# Side-chain replacements in a minibinder against a Flavobacteriaceae phospholipase/carboxylesterase

The target is a phospholipase/carboxylesterase from Flavobacteriaceae, possibly a single domain of the full protein. All structures and binding outcomes described here are computational predictions, and none comes from an assay.

Target sequence: MHEEKTVSYTSQNTYYTLNKLAEKTTKIWLVCHGIGYLSPYFLEHFKKLDPERNYIIAPQAPSKYYQDKRYKYIGASWFTRLNTEMETHNVVRYLDEVYNNEIKERINKIEFIAMGYSQDVSAITRWLANSKISCDHLILHSGSVPEEFNESSFAKMNSTKITLLYGIKDPYISEKKIENQLSYLHSVFKKEINLIPFNGVHEVHEESLIALSE

Starting binder, 66 residues: MSKQEQYYYDLFKEKLKEVKENLEKGDKERAKEILDMIPWGSVTPKSEEFKEVVKELQEIAKELNK

Folding the sequences together gives this model.
């Protein structure tokens, strides 16, 4: 019989930023990349946004691994099914520190946009549900919010705009799945969901990001 | 093709090869597992070669998720 035990220790993690945070900055984005990404490559999708007005923060998912047999390609992941509750607490603490470093002192001067992509809609939503931190706009890009939440989970986000952005040709997202997600999101957030379909597949849709940045 | 685009293009080509090999063996479950771990949209493909690899992978994903 083996036994799983835990221990606490201090660790560090990195994050990447795009553009300069300055007086002209009106929007700060915190964007959680999908499975197998690295955060600096995720930031490439935001390079066409107005650099004077938009400052983008891409936290690095904590679990890095090789994606190929020859150890050439590295990806990262936020969660697996293993120890998800404990890892949620770890991710929440990390993202809280990123927020405190970059956003907290400016929160009343800017629009704070939180975004998750694909499987890592779970990262952004688990963070916001388990933190004291709120945002002005939550963007759920091509992913499902985990079914673990209820009407009290996001009570602090009563004034937050919620956008569900998805590709109409996405092989992972059917019409029924969108209908079920909308019903669930209405029950959890108790407000209208800004539904934006785009003509595409399972991909980061830069045209929509530009539109949402304006 | 930029170095970043080349990096993901080469990775996606490897994944496409692995997916096809497993489909040839009749192992649809393993092919689907590989597809689910692909970092979809890690970079916007600009070259036609990369666009074709992504398109083929997406078509296979659509067929396997029917």
């Amino acid at each position: 019989m083996h036994e799983e035990k835990t221990v606490s220790y201090t660790s560090q993690n990195t994050y990447y930023t795009l553009n300069k945070l300055a007086e002209k900055t009106t929007k700060i984005w915190l964007v959680c990349h999908g499975i197998g990404y690295l955060s600096p490559y995720f930031l490439e999708h935001f390079k066409k946004l107005d650099p004077e007005r938009n400052y983008i923060i891409a936290p690095q998912a904590p679990s890095k691994y090789y994606q190929d047999k020859r150890y050439k390609y590295i990806g990262a992941s936020w969660f697996t099914r293993l120890n998800t509750e404990m890892e949620t607490h770890n991710v929440v603490r990390y993202l809280d520190e990123v927020y405190n470093n970059e956003i907290k002192e400016r929160i009343n001067k800017i629009e704070f946009i939180a975004m998750g992509y694909s499987q890592d809609v779970s990262a952004i939503t688990r963070w916001l549900a388990n933190s004291k931190i709120s945002c002005d706009h939550l963007i759920l890009h091509s992913g499902s919010v985990p079914e673990e939440f209820n009407e009290s989970s996001f009570a602090k986000m009563n004034s937050t705009k919620i956008t569900l952005l998805y590709g109409i040709k996405d092989p992972y997202i059917s019409e029924k799945k969108i209908e079920n997600q909308l019903s669930y999101l209405h029950s959890v957030f108790k407000k209208e969901i800004n539904l934006i379909p785009f003509n595409g597949v399972h991909e980061v849709h830069e045209e929509s990001l530009i539109a949402l940045s304006e | 093709m930029s170095k970043q685009e080349q990096y993901y293009y080469d990775l996606f080509k490897e994944k496409l090869k692995e997916v096809k090999e497993n489909l040839e063996k009749g192992d649809k479950e393993r092919a689907k597992e590989i597809l689910d771990m692909i970092p979809w949209g890690s970079v916007t493909p600009k070259s036609e070669e990369f666009k074709e690899v992504v398109k083929e992978l997406q078509e296979i994903a659509k067929e396997l998720n029917k």

The site consists largely of loops and is rich in tyrosine. The binder's first helix lies against target Y41, Q67 and Y73. Its central loop meets target G36, Y37, Y117 and H202, while its second and third helices approach the target loop bearing P171 and Y172. Each variant is made from, and compared with, the best design so far, called the template.

## S to E at position 2, T to K at position 44, Q to H at position 58

Together, these replacements are predicted to strengthen binding. Binder position 2 makes no lasting contact in either form. In the binder's loop, K44 gives up threonine's hydrogen bond to target E206 and lies near the like-charged target K48. In the third helix, H58 still rests against target P171 and V201 but lacks glutamine's bond to the H202 backbone. These contacts do not explain the gain. The variant becomes the template.

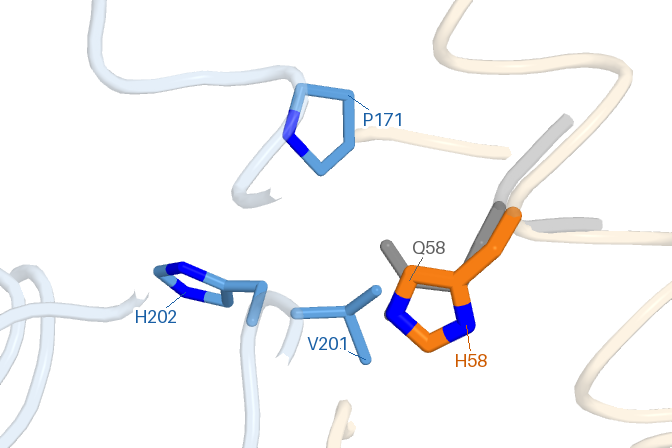
Q to H at position 58 beside target P171, V201 and H202, with the old side chain gray, the new one orange and target residues blue. Only one of the repeated predictions is pictured each time, with dashes for its possible hydrogen bonds; the text counts only contacts that most of the models share.

## I to S at position 38

Should I to S at position 38 be adopted, the target is expected to be held much more tightly. Isoleucine in this loop only grazes target I35, and serine has no persistent partner. Elsewhere, binder Y8, D36 and W40 gain packing against target Y37, Y172 and P171, respectively. Binder M37 leaves target I35, and the W40 backbone loses its bonds to target Y37 and Y117. The small polar side chain may let the loop settle differently. Serine is carried forward.

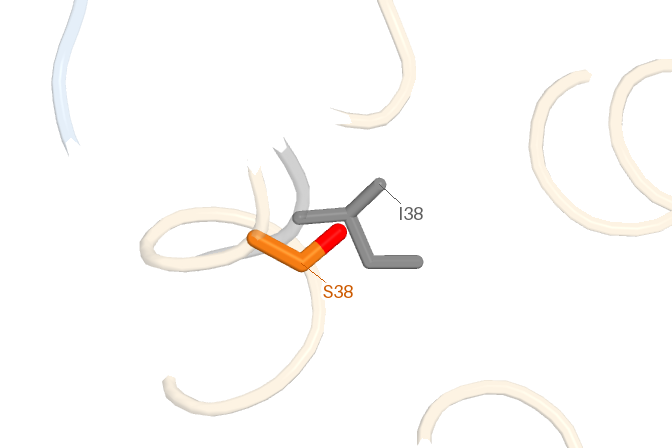
I to S at position 38, with no target residue near enough to be drawn.

## A to G at position 61

A to G at position 61 merits attention because it greatly impairs predicted binding. Alanine in the third helix presses its methyl group against target P171, which glycine scarcely reaches. Losing that nonpolar contact and making the helix more flexible probably outweigh new packing between binder D10 and target Y73. Alanine stays.

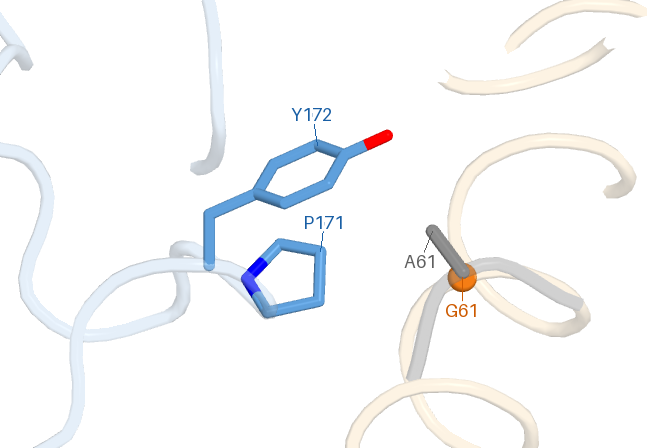
A to G at position 61, near target P171 and Y172.

## L to K at position 11, E to R at position 14, N to L at position 65

These replacements yield a binder predicted to grip the target far less firmly than the template does. In the template, binder L11 lies against target Q67 and Y73, E14 forms a salt bridge with target R70, and N65 contacts target Y172. The variant cannot be placed reliably, so its contacts are unknown. Added positive charge near target R70 is one possible cause. The template is unchanged.

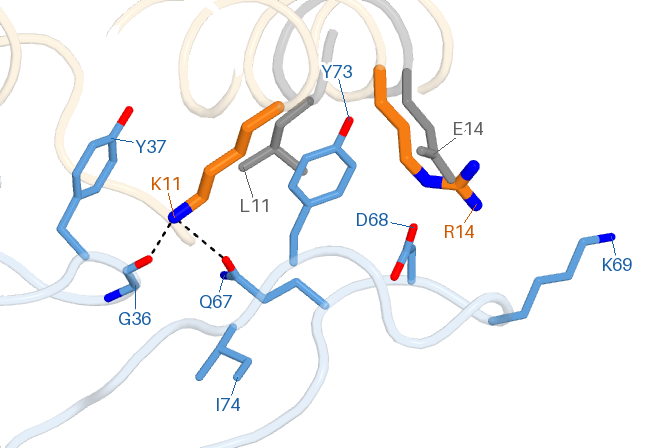
E to R at position 14 and L to K at position 11, with target residues including Q67, D68 and Y73.

## F to L at position 12

F to L at position 12 strengthens predicted binding. Neither side chain maintains contact with the target from this first-helix position. Binder K44 now lies against target H45 and is no longer near target K48, while binder V43 leaves target Y37. The benefit appears indirect, perhaps arising from packing within the binder. This variant becomes the template.

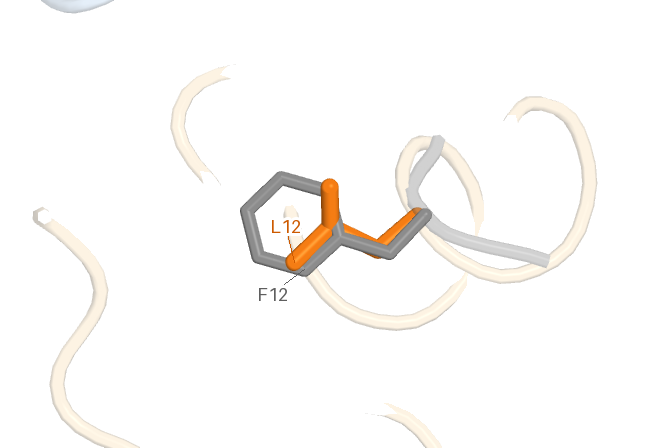
F to L at position 12, with no target residue within drawing range.

## K to R at position 32, H to K at position 58, A to E at position 61

Should these replacements be adopted, the target is predicted to be held far more weakly. Binder K32 originally just brushes target Y172, while H58 and A61 both cover target P171. No dependable bound structure emerges for the variant. Charged side chains may suit the nonpolar proline ring poorly, although the individual effects are unresolved. None is retained.

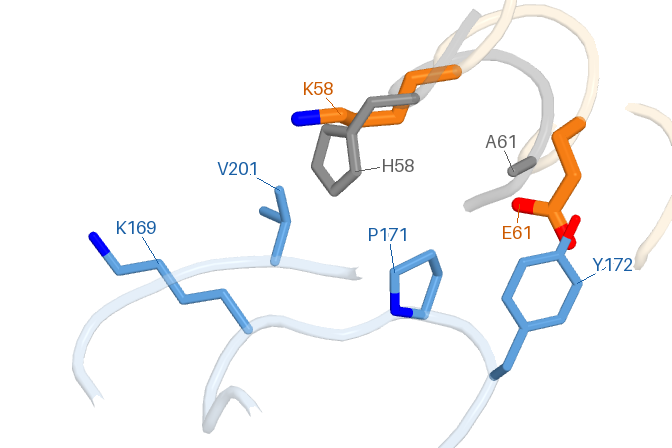
H to K at position 58 and A to E at position 61, near target K169, P171, Y172 and V201.

## G to Y at position 41

G to Y at position 41 is of interest because it severely impairs modelled binding. Tyrosine preserves the loop's backbone bond to target Y117, contacts target Y117, Q119 and H202, and hydrogen-bonds to Q119. However, neighbouring binder W40 loses its packing against target P171 and H202 and its hydrogen bond to Y172. The added bulk seems to displace the tryptophan. Glycine stays.

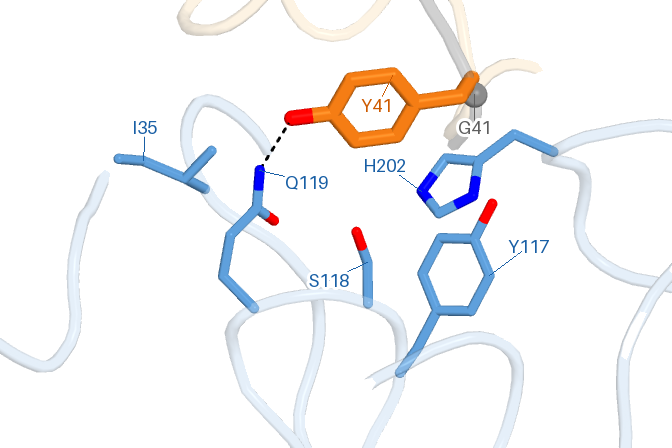
G to Y at position 41, with target residues including Y117, Q119 and H202.

## L to Q at position 11, E to I at position 14, P to G at position 39

This combination yields a binder expected to grip the target less firmly than the template does. Binder Q11 still contacts target Q67 and Y73, but I14 offers target R70 only packing in place of a salt bridge. In the loop, G39 lacks proline's close fit against target G36 and Y37. Lost charge pairing and a looser loop could both contribute. The template stands.

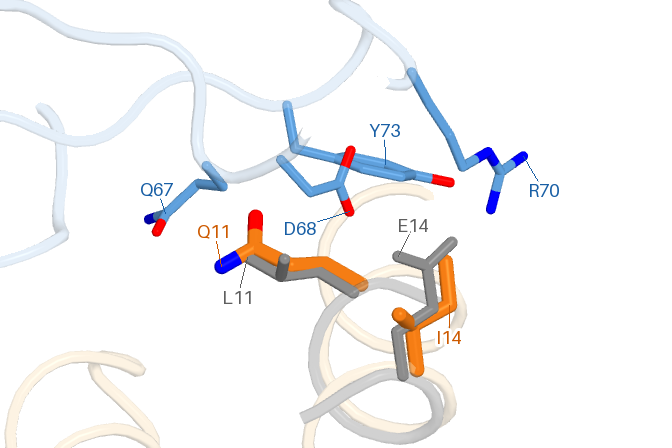
E to I at position 14 and L to Q at position 11, beside target Q67, D68, R70 and Y73.

## L to A at position 11, E to Y at position 14, W to L at position 40

These replacements greatly weaken predicted binding. Binder A11 no longer reaches target Y73, and Y14 spreads over target D68, K69 and R70 without the salt bridge. Binder L40 only skims the target, losing tryptophan's hydrogen bond to Y172, and binder K44 loses its salt bridge with target E206. New bonds from binder D10 to target R70 and Y73 apparently cannot offset losses in both helix and loop. The variant is set aside.

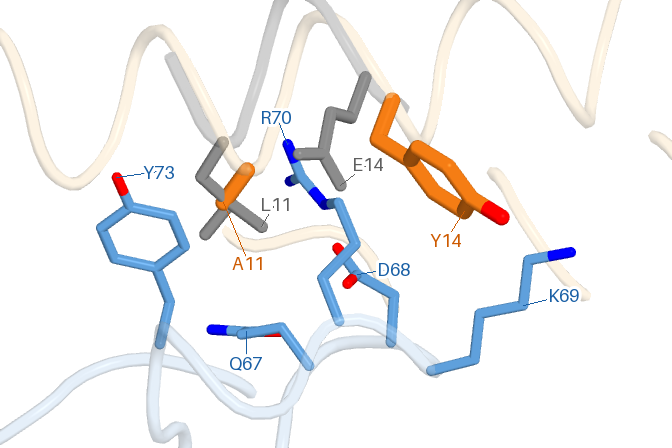
E to Y at position 14 and L to A at position 11, near target Q67, D68, K69, R70 and Y73.

## E to D at position 14, K to R at position 44, A to L at position 61

Should this set be adopted, the target is expected to be held more weakly. Binder D14 and R44 preserve the salt bridges with target R70 and E206. R44 also bonds to the target E44 backbone but approaches the like-charged K48. Binder L61 extends from target P171 to Y172, while W40 loses its P171 contact and Y172 bond. Crowding by leucine is plausible but is not tested alone. The template is kept.

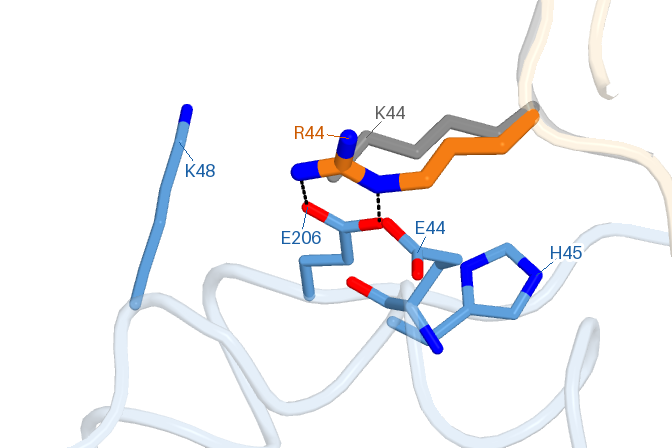
K to R at position 44, among target E44, H45, K48 and E206.

## W to Y at position 40

W to Y at position 40 is notable because it hardly moves predicted binding. Tyrosine keeps the packing and hydrogen bond with target Y172 but not the contacts with P171 and H202. The third helix adjusts: binder H58 and A61 leave target P171, H58 meets target H202, and N65 reaches P171. An aromatic ring that bonds to Y172 may be sufficient here. Tryptophan remains in the template.

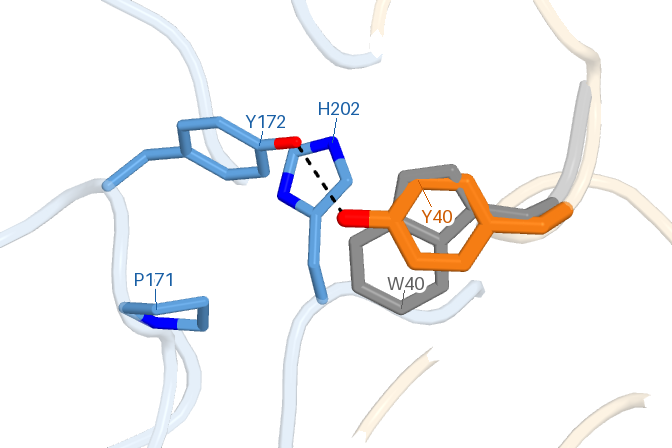
W to Y at position 40, beside target P171, Y172 and H202.

## L to D at position 11

L to D at position 11 yields a binder predicted to grip the target much less firmly than the template does. Aspartate still contacts target Y73 but loses Q67 and brings negative charge near target D68. Binder K15 also loses its bond to the target Q67 backbone. Repulsion and reduced nonpolar surface are the likely causes. Leucine stays.

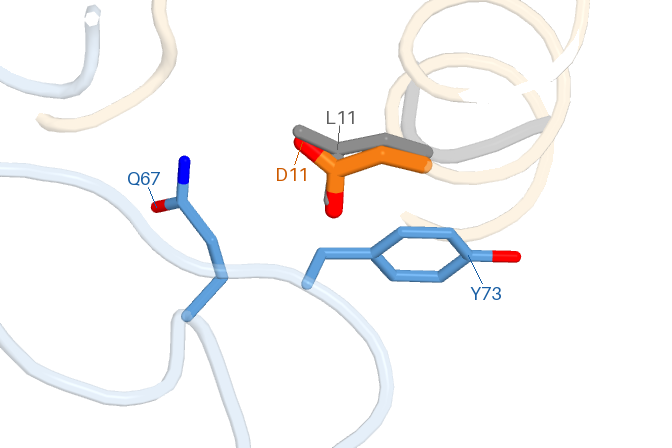
L to D at position 11, beside target Q67 and Y73.

## D to M at position 10, P to W at position 39, S to Q at position 42

These replacements sharply weaken modelled binding. Binder M10 makes only slight contact with target Y73, which aspartate rests against. W39 covers target I35 and G36, giving up proline's contact with Y37. Binder Q42 keeps serine's backbone bonds to target Y37 and H45 and adds bonds to the G34 and I35 backbone. Despite these additions, the larger side chains may strain the loop's fit. None is carried forward.

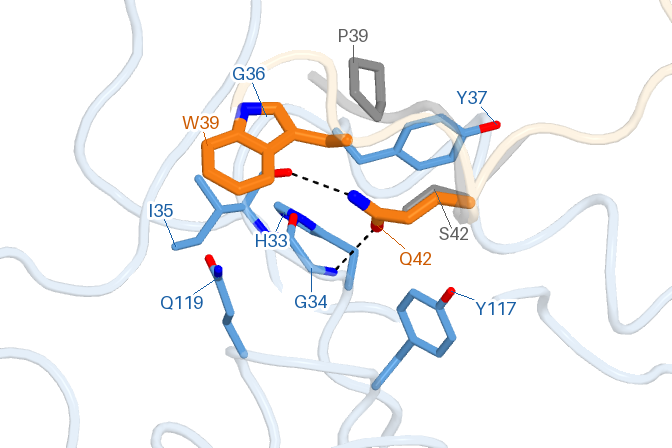
S to Q at position 42 and P to W at position 39, with target residues including G34, I35, G36 and Y37.

## K to W at position 62

Should K to W at position 62 be adopted, the target is predicted to be held about as tightly. Like lysine, tryptophan contacts target P171 from the third helix. It also lies against target K169, and both W62 and binder H58 bond to the K169 backbone. These additions bring no clear gain, perhaps because they lie at the edge of the site. Lysine is retained.

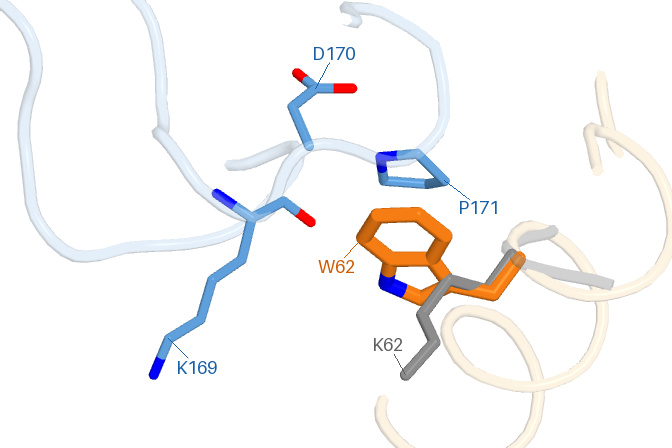
K to W at position 62, beside target K169, D170 and P171.

## L to F at position 11

L to F at position 11 deserves mention because it makes little difference to predicted binding. Phenylalanine contacts target Q67 and Y73 as leucine does, suggesting that either large nonpolar side chain serves. Binder Y7 gains a bond to the target K72 backbone, while binder K15 loses its packing against target Q67. The template keeps leucine.

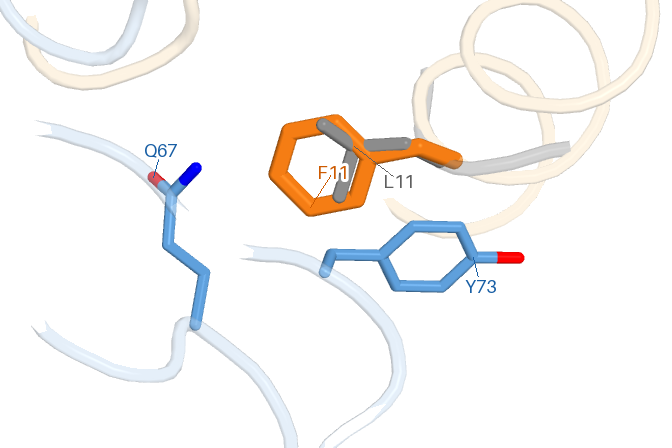
L to F at position 11, beside target Q67 and Y73.

## G to N at position 41

G to N at position 41 yields a binder expected to grip the target less firmly than the template does. Asparagine keeps the backbone bond to target Y117 and contacts target H202. As with tyrosine here, binder W40 loses its P171 and H202 packing and its Y172 bond. Even a modest side chain seems to disturb the loop. Glycine is retained.

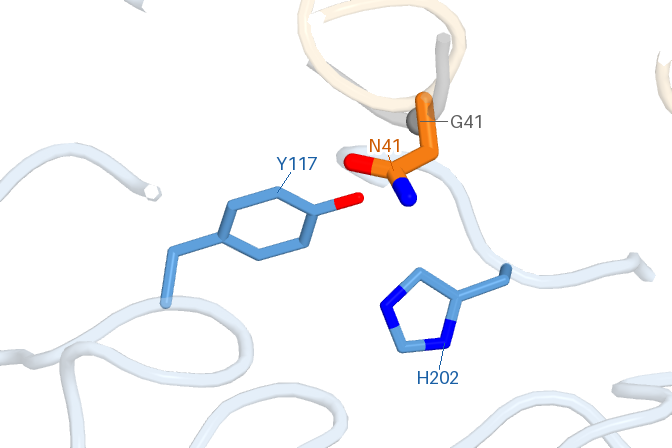
G to N at position 41, beside target Y117 and H202.

## The final design and what the target favors

The best design carries S to E at position 2, F to L at position 12, I to S at position 38, T to K at position 44 and Q to H at position 58. It is predicted to bind far better than the starting binder, with a confidently modelled interface.

Final sequence: MEKQEQYYYDLLKEKLKEVKENLEKGDKERAKEILDMSPWGSVKPKSEEFKEVVKELHEIAKELNK

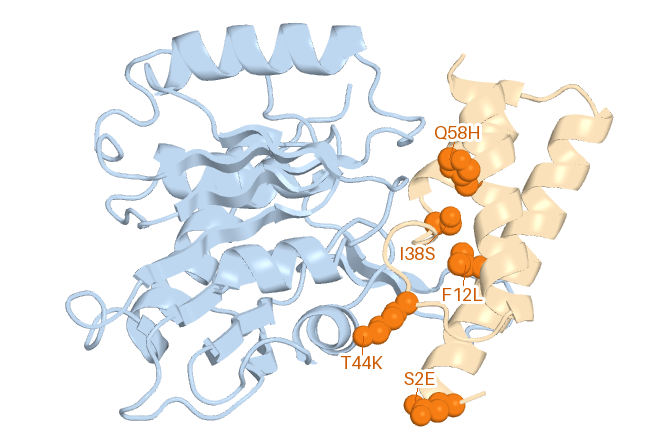
The final complex, with the target pale blue, the binder pale orange and side chains that differ from the start as orange spheres.

In the binder's central loop, the predictions favor serine over isoleucine at 38, glycine at 41, and tryptophan or tyrosine at 40, bonded to target Y172. Binder P39 and S42 lie against target Y37, and K44 pairs with target E206, although none of these is varied alone.

In the first helix, they favor leucine or phenylalanine at 11 against target Q67 and Y73, and leucine over phenylalanine at 12, away from the target. An acid at 14 pairs with target R70, but its separate contribution is unknown. In the third helix, they favor alanine at 61 against target P171, alongside binder H58, while position 62 accepts lysine or tryptophan.

The predictions argue against aspartate at binder position 11, glycine at 61 and added bulk at 41. Less certainly, they disfavor enlarging 39, 42 or 61, or placing charges at 58 and 61. New contacts appear to offer little when they displace existing ones.